The target is a germin-like protein from a flowering plant (Mesangiospermae).

Target sequence: MRGLVANSTNPPNFKVTKATMAEFPALNGQSVSMAFLQFPAGGVNPPHIHPRSAELLFLVEGCMEVGFVDTANKLYTQTLQVGDMFVFPKGLVHYQYNADVSEQATAISAFGSANAGAVPTPVTLFATGIDDEILAKSFKTDVATIQKIKAGLAVKP

Starting binder sequence: GKGKSEIDLANGNMEFSNDFKLKKGRTLYALLKMKRIEKDGKDLYILTLIFKDDRGNTKTKILKIKDKNEAARELMLMALEFVFNIMQYRAQSQ

The two are predicted to dock like this:
Amino acid sequence: MRGLVANSTNPPNFKVTKATMAEFPALNGQSVSMAFLQFPAGGVNPPHIHPRSAELLFLVEGCMEVGFVDTANKLYTQTLQVGDMFVFPKGLVHYQYNADVSEQATAISAFGSANAGAVPTPVTLFATGIDDEILAKSFKTDVATIQKIKAGLAVKP
Amino acid sequence: GKGKSEIDLANGNMEFSNDFKLKKGRTLYALLKMKRIEKDGKDLYILTLIFKDDRGNTKTKILKIKDKNEAARELMLMALEFVFNIMQYRAQSQ
């Protein structure tokens, strides 16, 4: 069902409003920051990493499917209801997904860093200029497949 | 729980509210809000935190802050207070 959303693009499926030292200079030198996450129906925050902090997420509205992958490549998942909390460990790949067909989901996240950073895995791998042959070998596929993935991620919503 | 959320931090506005389920069928309404009022080029940020349980008990906190940076810092603290209080209510609702 996921593939039925895009025509020729895969637009962003969520909005993050960050409250970090970049957005609020008064946080400079403090060891905290927050993010406010808004997910339309079907919205996804794709797999990503926060290199400098764990993330504590609190669901305020809607329902959310979340998961992370640990260093032994084990996937941990959970469906969150309003009022639930979830911890994404520092440096691990994780995601959030609103599988609801009609209702939005909203969350508040807190970080133990003024700037936790973000490494969005699809963009980092496919939209930064890593050579097609390197990626094809890495994903054990052909260059044409890699080029198709890159083309999909190059289009802005 | 029919919630409401609106996030427009660039304009100094934010609202989260919902009815949160507690144990044994009890509920807690909780609201976290910031509203910016601009008049004659001067800003006032009104920050509101409300908890109303299903037994008529209400807890309210309102801050009025003129400085944008102070308002942002207080909003972060009130967001943590919002989350922490909901978790306490859920833990205490036996």

All structures and outcomes here reflect a computational prediction of the interface, and none was measured in a laboratory.

The first design combined the binder mutations S5A and M87A and was predicted to be tolerated, ranking about level with its parent, the starting sequence. In the binder's first strand, S5 had hydrogen-bonded to target E61 and T106, whereas alanine only rested against them. In its first helix, A87 kept little of methionine's contact with target M85. Binder N69 also left target A26, while binder R73, L80 and F84 met target A26, M34 and L56, respectively, perhaps offsetting the losses. Neither mutation was carried forward.

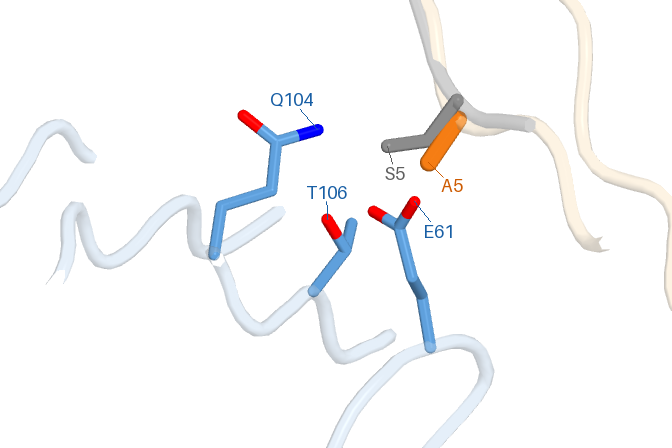
S5A beside target E61, Q104 and T106, with the old side chain in gray, the new one in orange and target residues in blue. Throughout, dashed lines are the polar contacts of just the one model drawn; a bond that most other predictions lack is treated as absent in the text.

F16L, in the binder's second strand, was strongly disfavored by the calculation. The parent's phenylalanine lay against F36, V60, T106 and I108, a mostly nonpolar patch on the target's strands. With leucine, the binder could not be placed reliably. Leucine is also hydrophobic, so the patch may need the size and flat face of the ring.

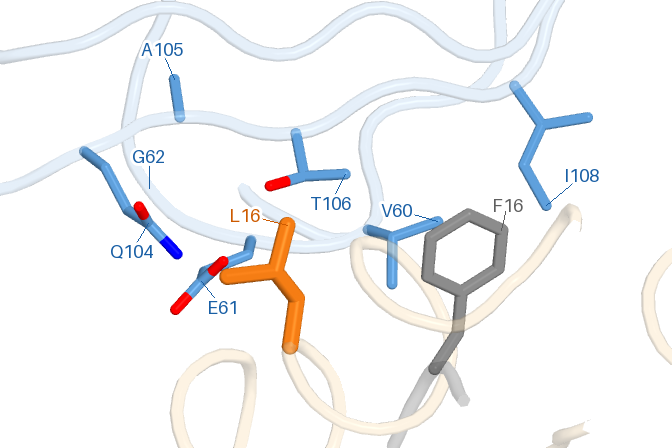
F16L overlaid on the parent's pose, near target V60, T106 and I108.

Pairing L9R with R90L gave a large predicted loss. Binder L9 had reached from a loop to target T17, F24 and F36, while binder R90 formed a salt bridge with target D84 and a hydrogen bond to the backbone of target G83. No dependable complex emerged. Either a charge among aromatic rings or the removal of the arginine's polar bonds could have been responsible.

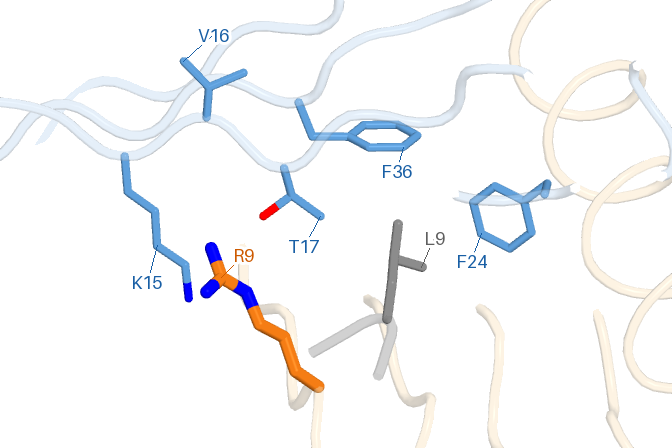
L9R superimposed on the parent, with target T17, F24 and F36.

A design carrying S5N and L9S underperformed in silico, and its binding mode was uncertain. Asparagine is longer than serine and may not have reproduced the hydrogen bonds to target E61 and T106. Serine at binder position 9 offered little to replace leucine against target F24 and F36. The two effects could not be separated.

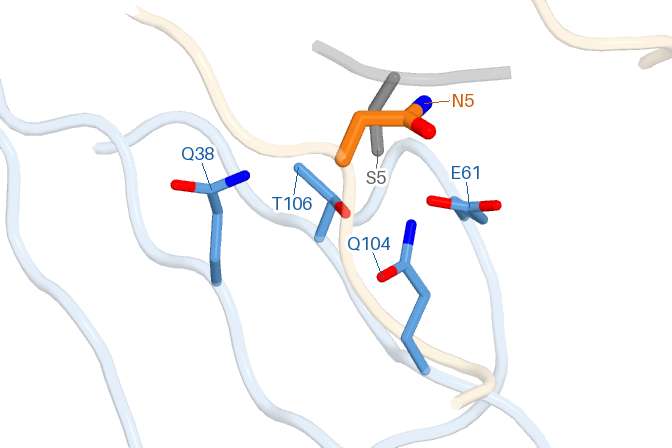
S5N in the parent's pose, alongside target Q38, E61, Q104 and T106.

I7Q was predicted to be severely damaging. In the binder's first strand, I7 had contacted target T17, F36 and Q38. Although two of those neighbors are polar, glutamine yielded no well-defined complex, suggesting that nonpolar packing mattered more here than possible hydrogen bonds.

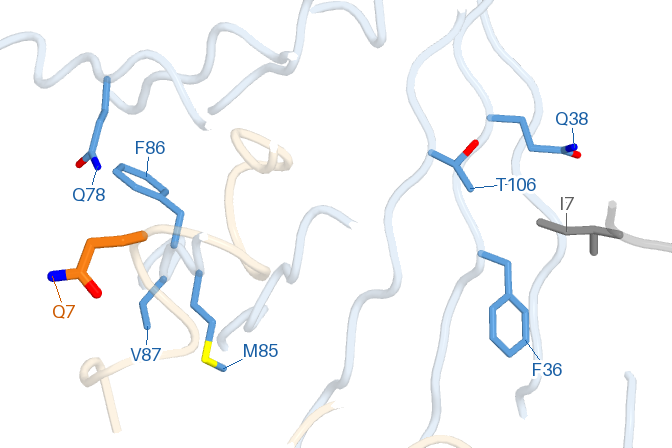
I7Q laid over the parent, near target F36, Q38 and T106.

With F16Y, the calculation showed a large loss and no trustworthy placement of the binder. Tyrosine keeps the ring that had sat against target F36, V60, T106 and I108, adding only a hydroxyl. The patch may lack either room for that group or a partner to satisfy it once buried.

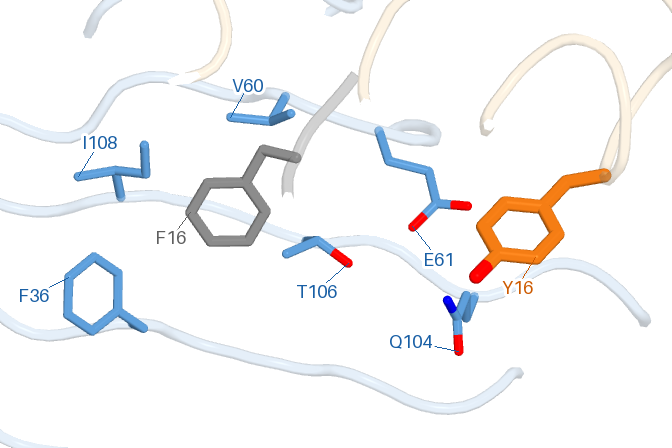
F16Y overlaid on the parent among target F36, V60, T106 and I108.

F16L together with K33S underperformed by a wide margin in silico, leaving the new contacts unresolved. K33, in the binder's third strand, had made no consistent contact with the target. Since F16L alone had already caused a large predicted loss, removal of the ring was a sufficient explanation, and little could be learned about K33S.

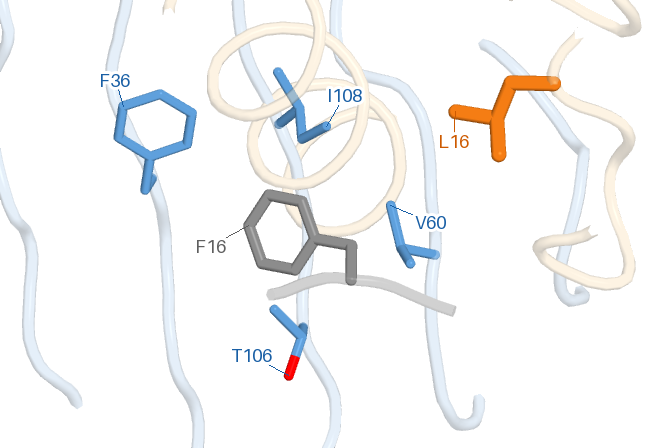
F16L from the double mutant, placed in the parent's pose beside target F36, V60, T106 and I108.

The calculation heavily disfavored I7S. Serine removed most of the hydrocarbon that had met target T17, F36 and Q38, and the binder found no convincing position. Both a long and a short polar replacement had now fared poorly, pointing to a need for isoleucine's hydrophobic, strand-favoring side chain.

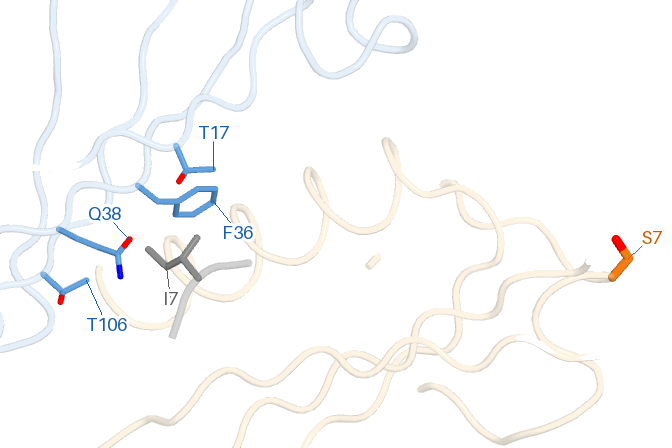
I7S superimposed on the parent, with target T17, F36, Q38 and T106.

F16A brought a large predicted loss. The complex was too uncertain to inspect, but a methyl group could hardly span target F36, V60, T106 and I108 as the ring had. Taken with leucine and tyrosine, alanine suggested a site sensitive to both shape and polarity.

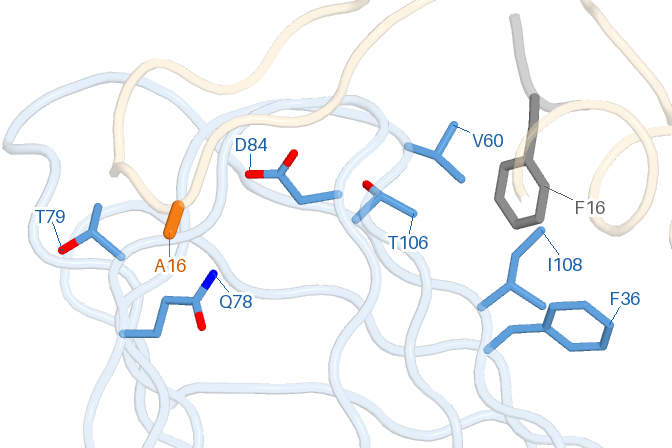
F16A in the parent's pose, near target F36, V60, T106 and I108.

The helix mutations N69L and M87E were together predicted to be damaging. Binder N69 had touched target A26, and binder M87 had lain against target M85; neither replacement could be located with confidence. Alanine at position 87 had been tolerated alongside S5A, so glutamate's charge was a likelier problem than the absence of methionine, though N69L could also have contributed.

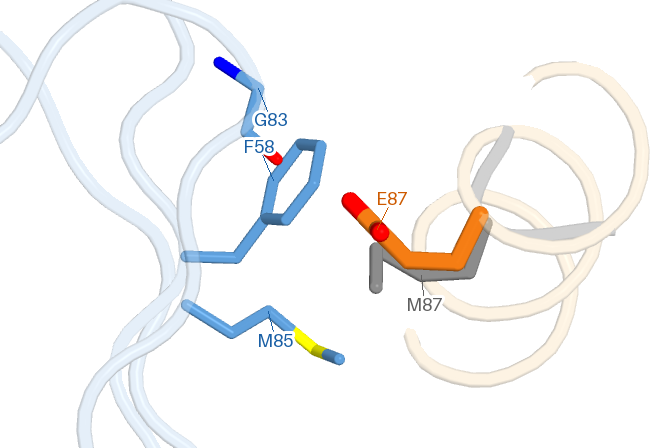
M87E with target F58, G83 and M85.

The N18S design was predicted to bind more weakly than the parent. From the binder's second strand, N18 had hydrogen-bonded to the backbone of target V60. Serine may be too short to make that bond, although there was no reliable structure in which to check.

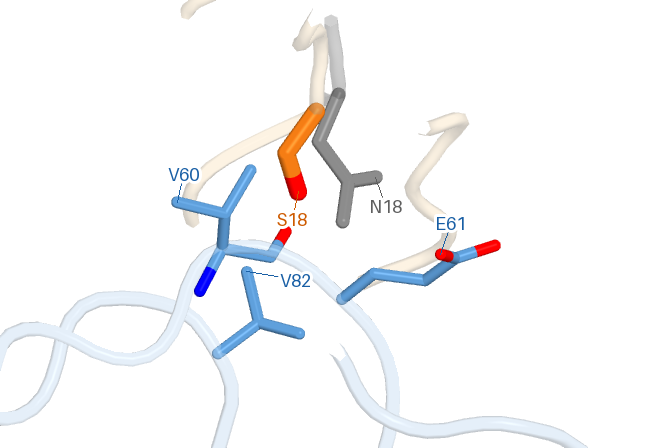
N18S laid over the parent, beside target V60, E61 and V82.

L77A outperformed the starting sequence in silico and became the parent. Neither leucine nor alanine at this helix position made a lasting target contact, but the neighbors changed. Binder R73 gained contact with target A26, binder L80 reached target M34, and binder M76 exchanged target V32 for A19. The smaller side chain may have let the helix settle differently. However, the R73 and L80 contacts had also appeared in the first design without a net benefit, so they did not fully explain the gain.

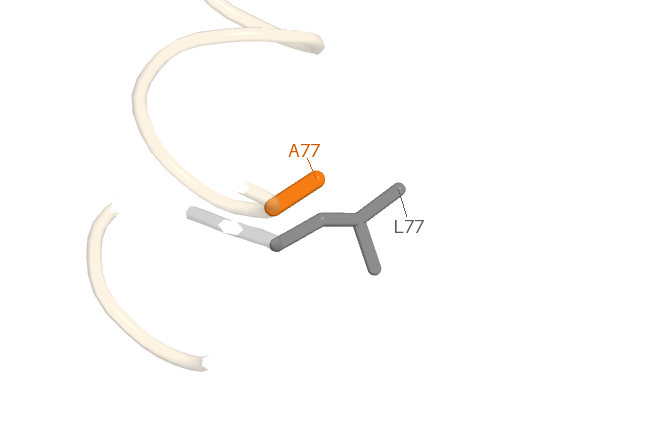
L77A, with no target residue near enough to be drawn.

On the L77A parent, F16L was predicted to be highly damaging. Removing the ring from target F36, V60, T106 and I108 again left the binder without a clear placement. The change in the helix had apparently not relaxed this requirement in the strand.

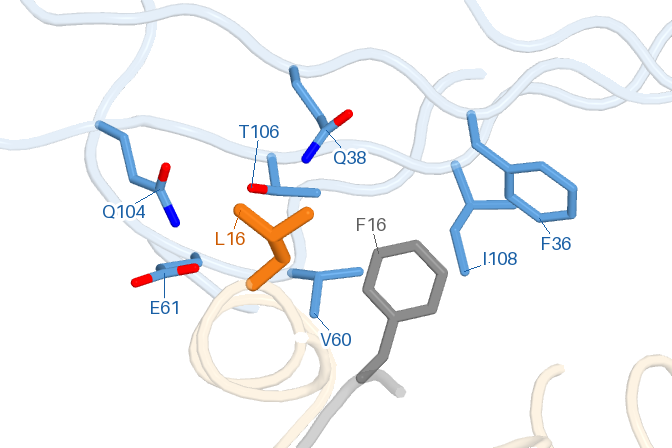
F16L overlaid on the L77A parent, near target F36, V60, T106 and I108.

F82Y was disfavored by the calculation and was not kept. Both rings reached from the binder's helix to target I108, but in the tyrosine design binder M87 lost a contact with target F58. A hydroxyl beside this nonpolar surface may have been costly to bury or may have nudged the helix.

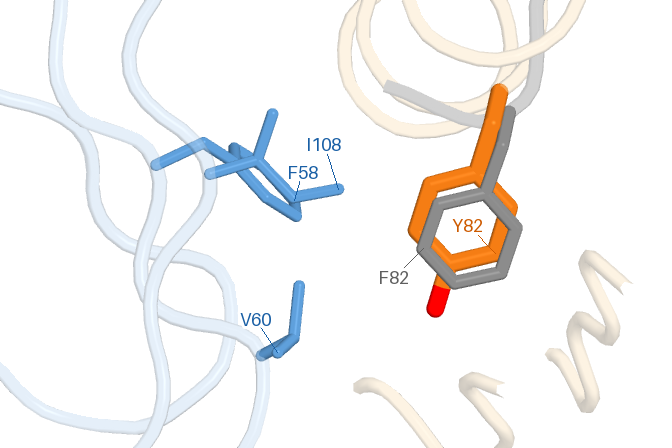
F82Y beside target F58, V60 and I108.

Combining A72V and V83I produced a large predicted gain, and both joined L77A in the parent. Each helix position kept its partners: binder V72 lay against target F24, and binder I83 against target F58 and I108. Elsewhere, binder S5 added a hydrogen bond to target Q104, binder M76 regained target V32, and binder R73 drew away from target A26. Slightly larger hydrophobic side chains plausibly filled the interface better, but neither mutation was tested alone.

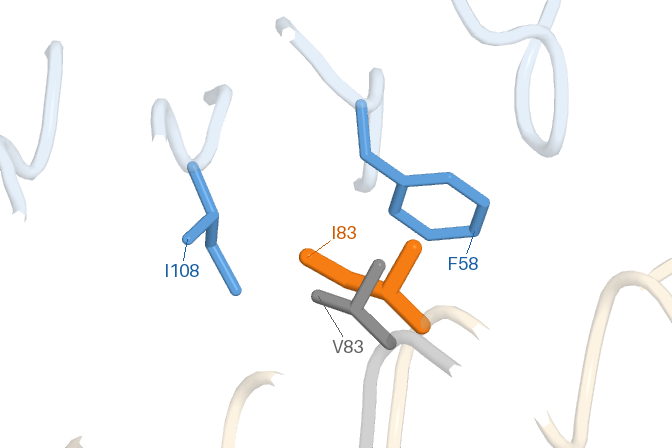
V83I with target F58 and I108.

F20W with R73L was strongly disfavored against that parent, and the calculation gave no settled complex. Binder F20, in the second strand, had fitted among target F58, V60, V82 and G83, whereas binder R73 only grazed target L27. Crowding by the larger tryptophan seemed the likelier cause, although an effect of R73L could not be excluded.

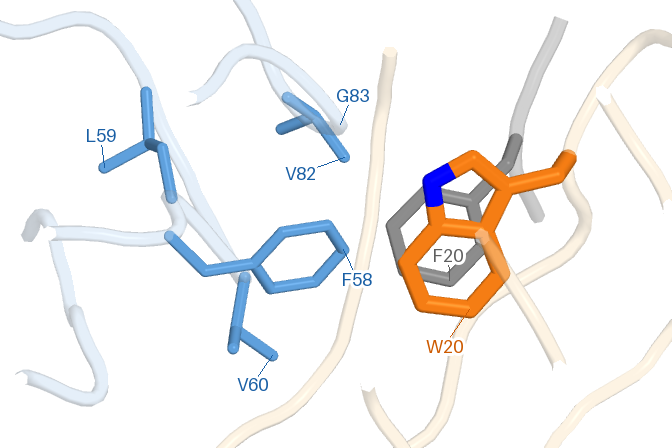
F20W in the parent's pose, among target F58, V60, V82 and G83.

The best design overall carried A72V, L77A and V83I. It far outperformed the starting sequence in silico, and its interface was predicted with confidence.

Final binder sequence: GKGKSEIDLANGNMEFSNDFKLKKGRTLYALLKMKRIEKDGKDLYILTLIFKDDRGNTKTKILKIKDKNEAVRELMAMALEFIFNIMQYRAQSQ

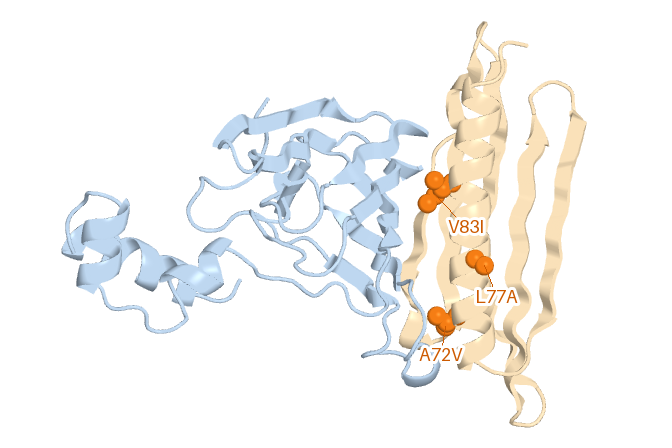
The whole final complex, with the target in pale blue, the binder in pale orange and side chains that differ from the start as orange spheres.

The predictions favored a binder that covered the target's nonpolar strand surface with closely fitted hydrophobic side chains. On the binder's strands and adjoining loop, that meant phenylalanine at 16 against target F36, V60, T106 and I108, and isoleucine at 7 against target T17, F36 and Q38. Binder L9 and F20 probably belonged in this group too, though they were changed only in pairs. Along the helix, the favored arrangement put valine at 72 on target F24 and isoleucine at 83 on target F58 and I108, with phenylalanine at 82 and a small alanine at 77. Binder M76, A79 and L80 gathered around target M34.

Polar contacts complemented this packing. Asparagine at binder position 18, bonded to the backbone of target V60, was preferred over serine. Binder R90 paired with target D84, though its contribution was never isolated, and the hydrogen bonds of binder S5 appeared dispensable in the starting design. The predictions argued against polar residues at 7, smaller side chains at 16, and tyrosine at 16 or 82. On the less direct evidence of paired mutations, they also discouraged polar or charged residues at 9, tryptophan at 20 and glutamate at 87.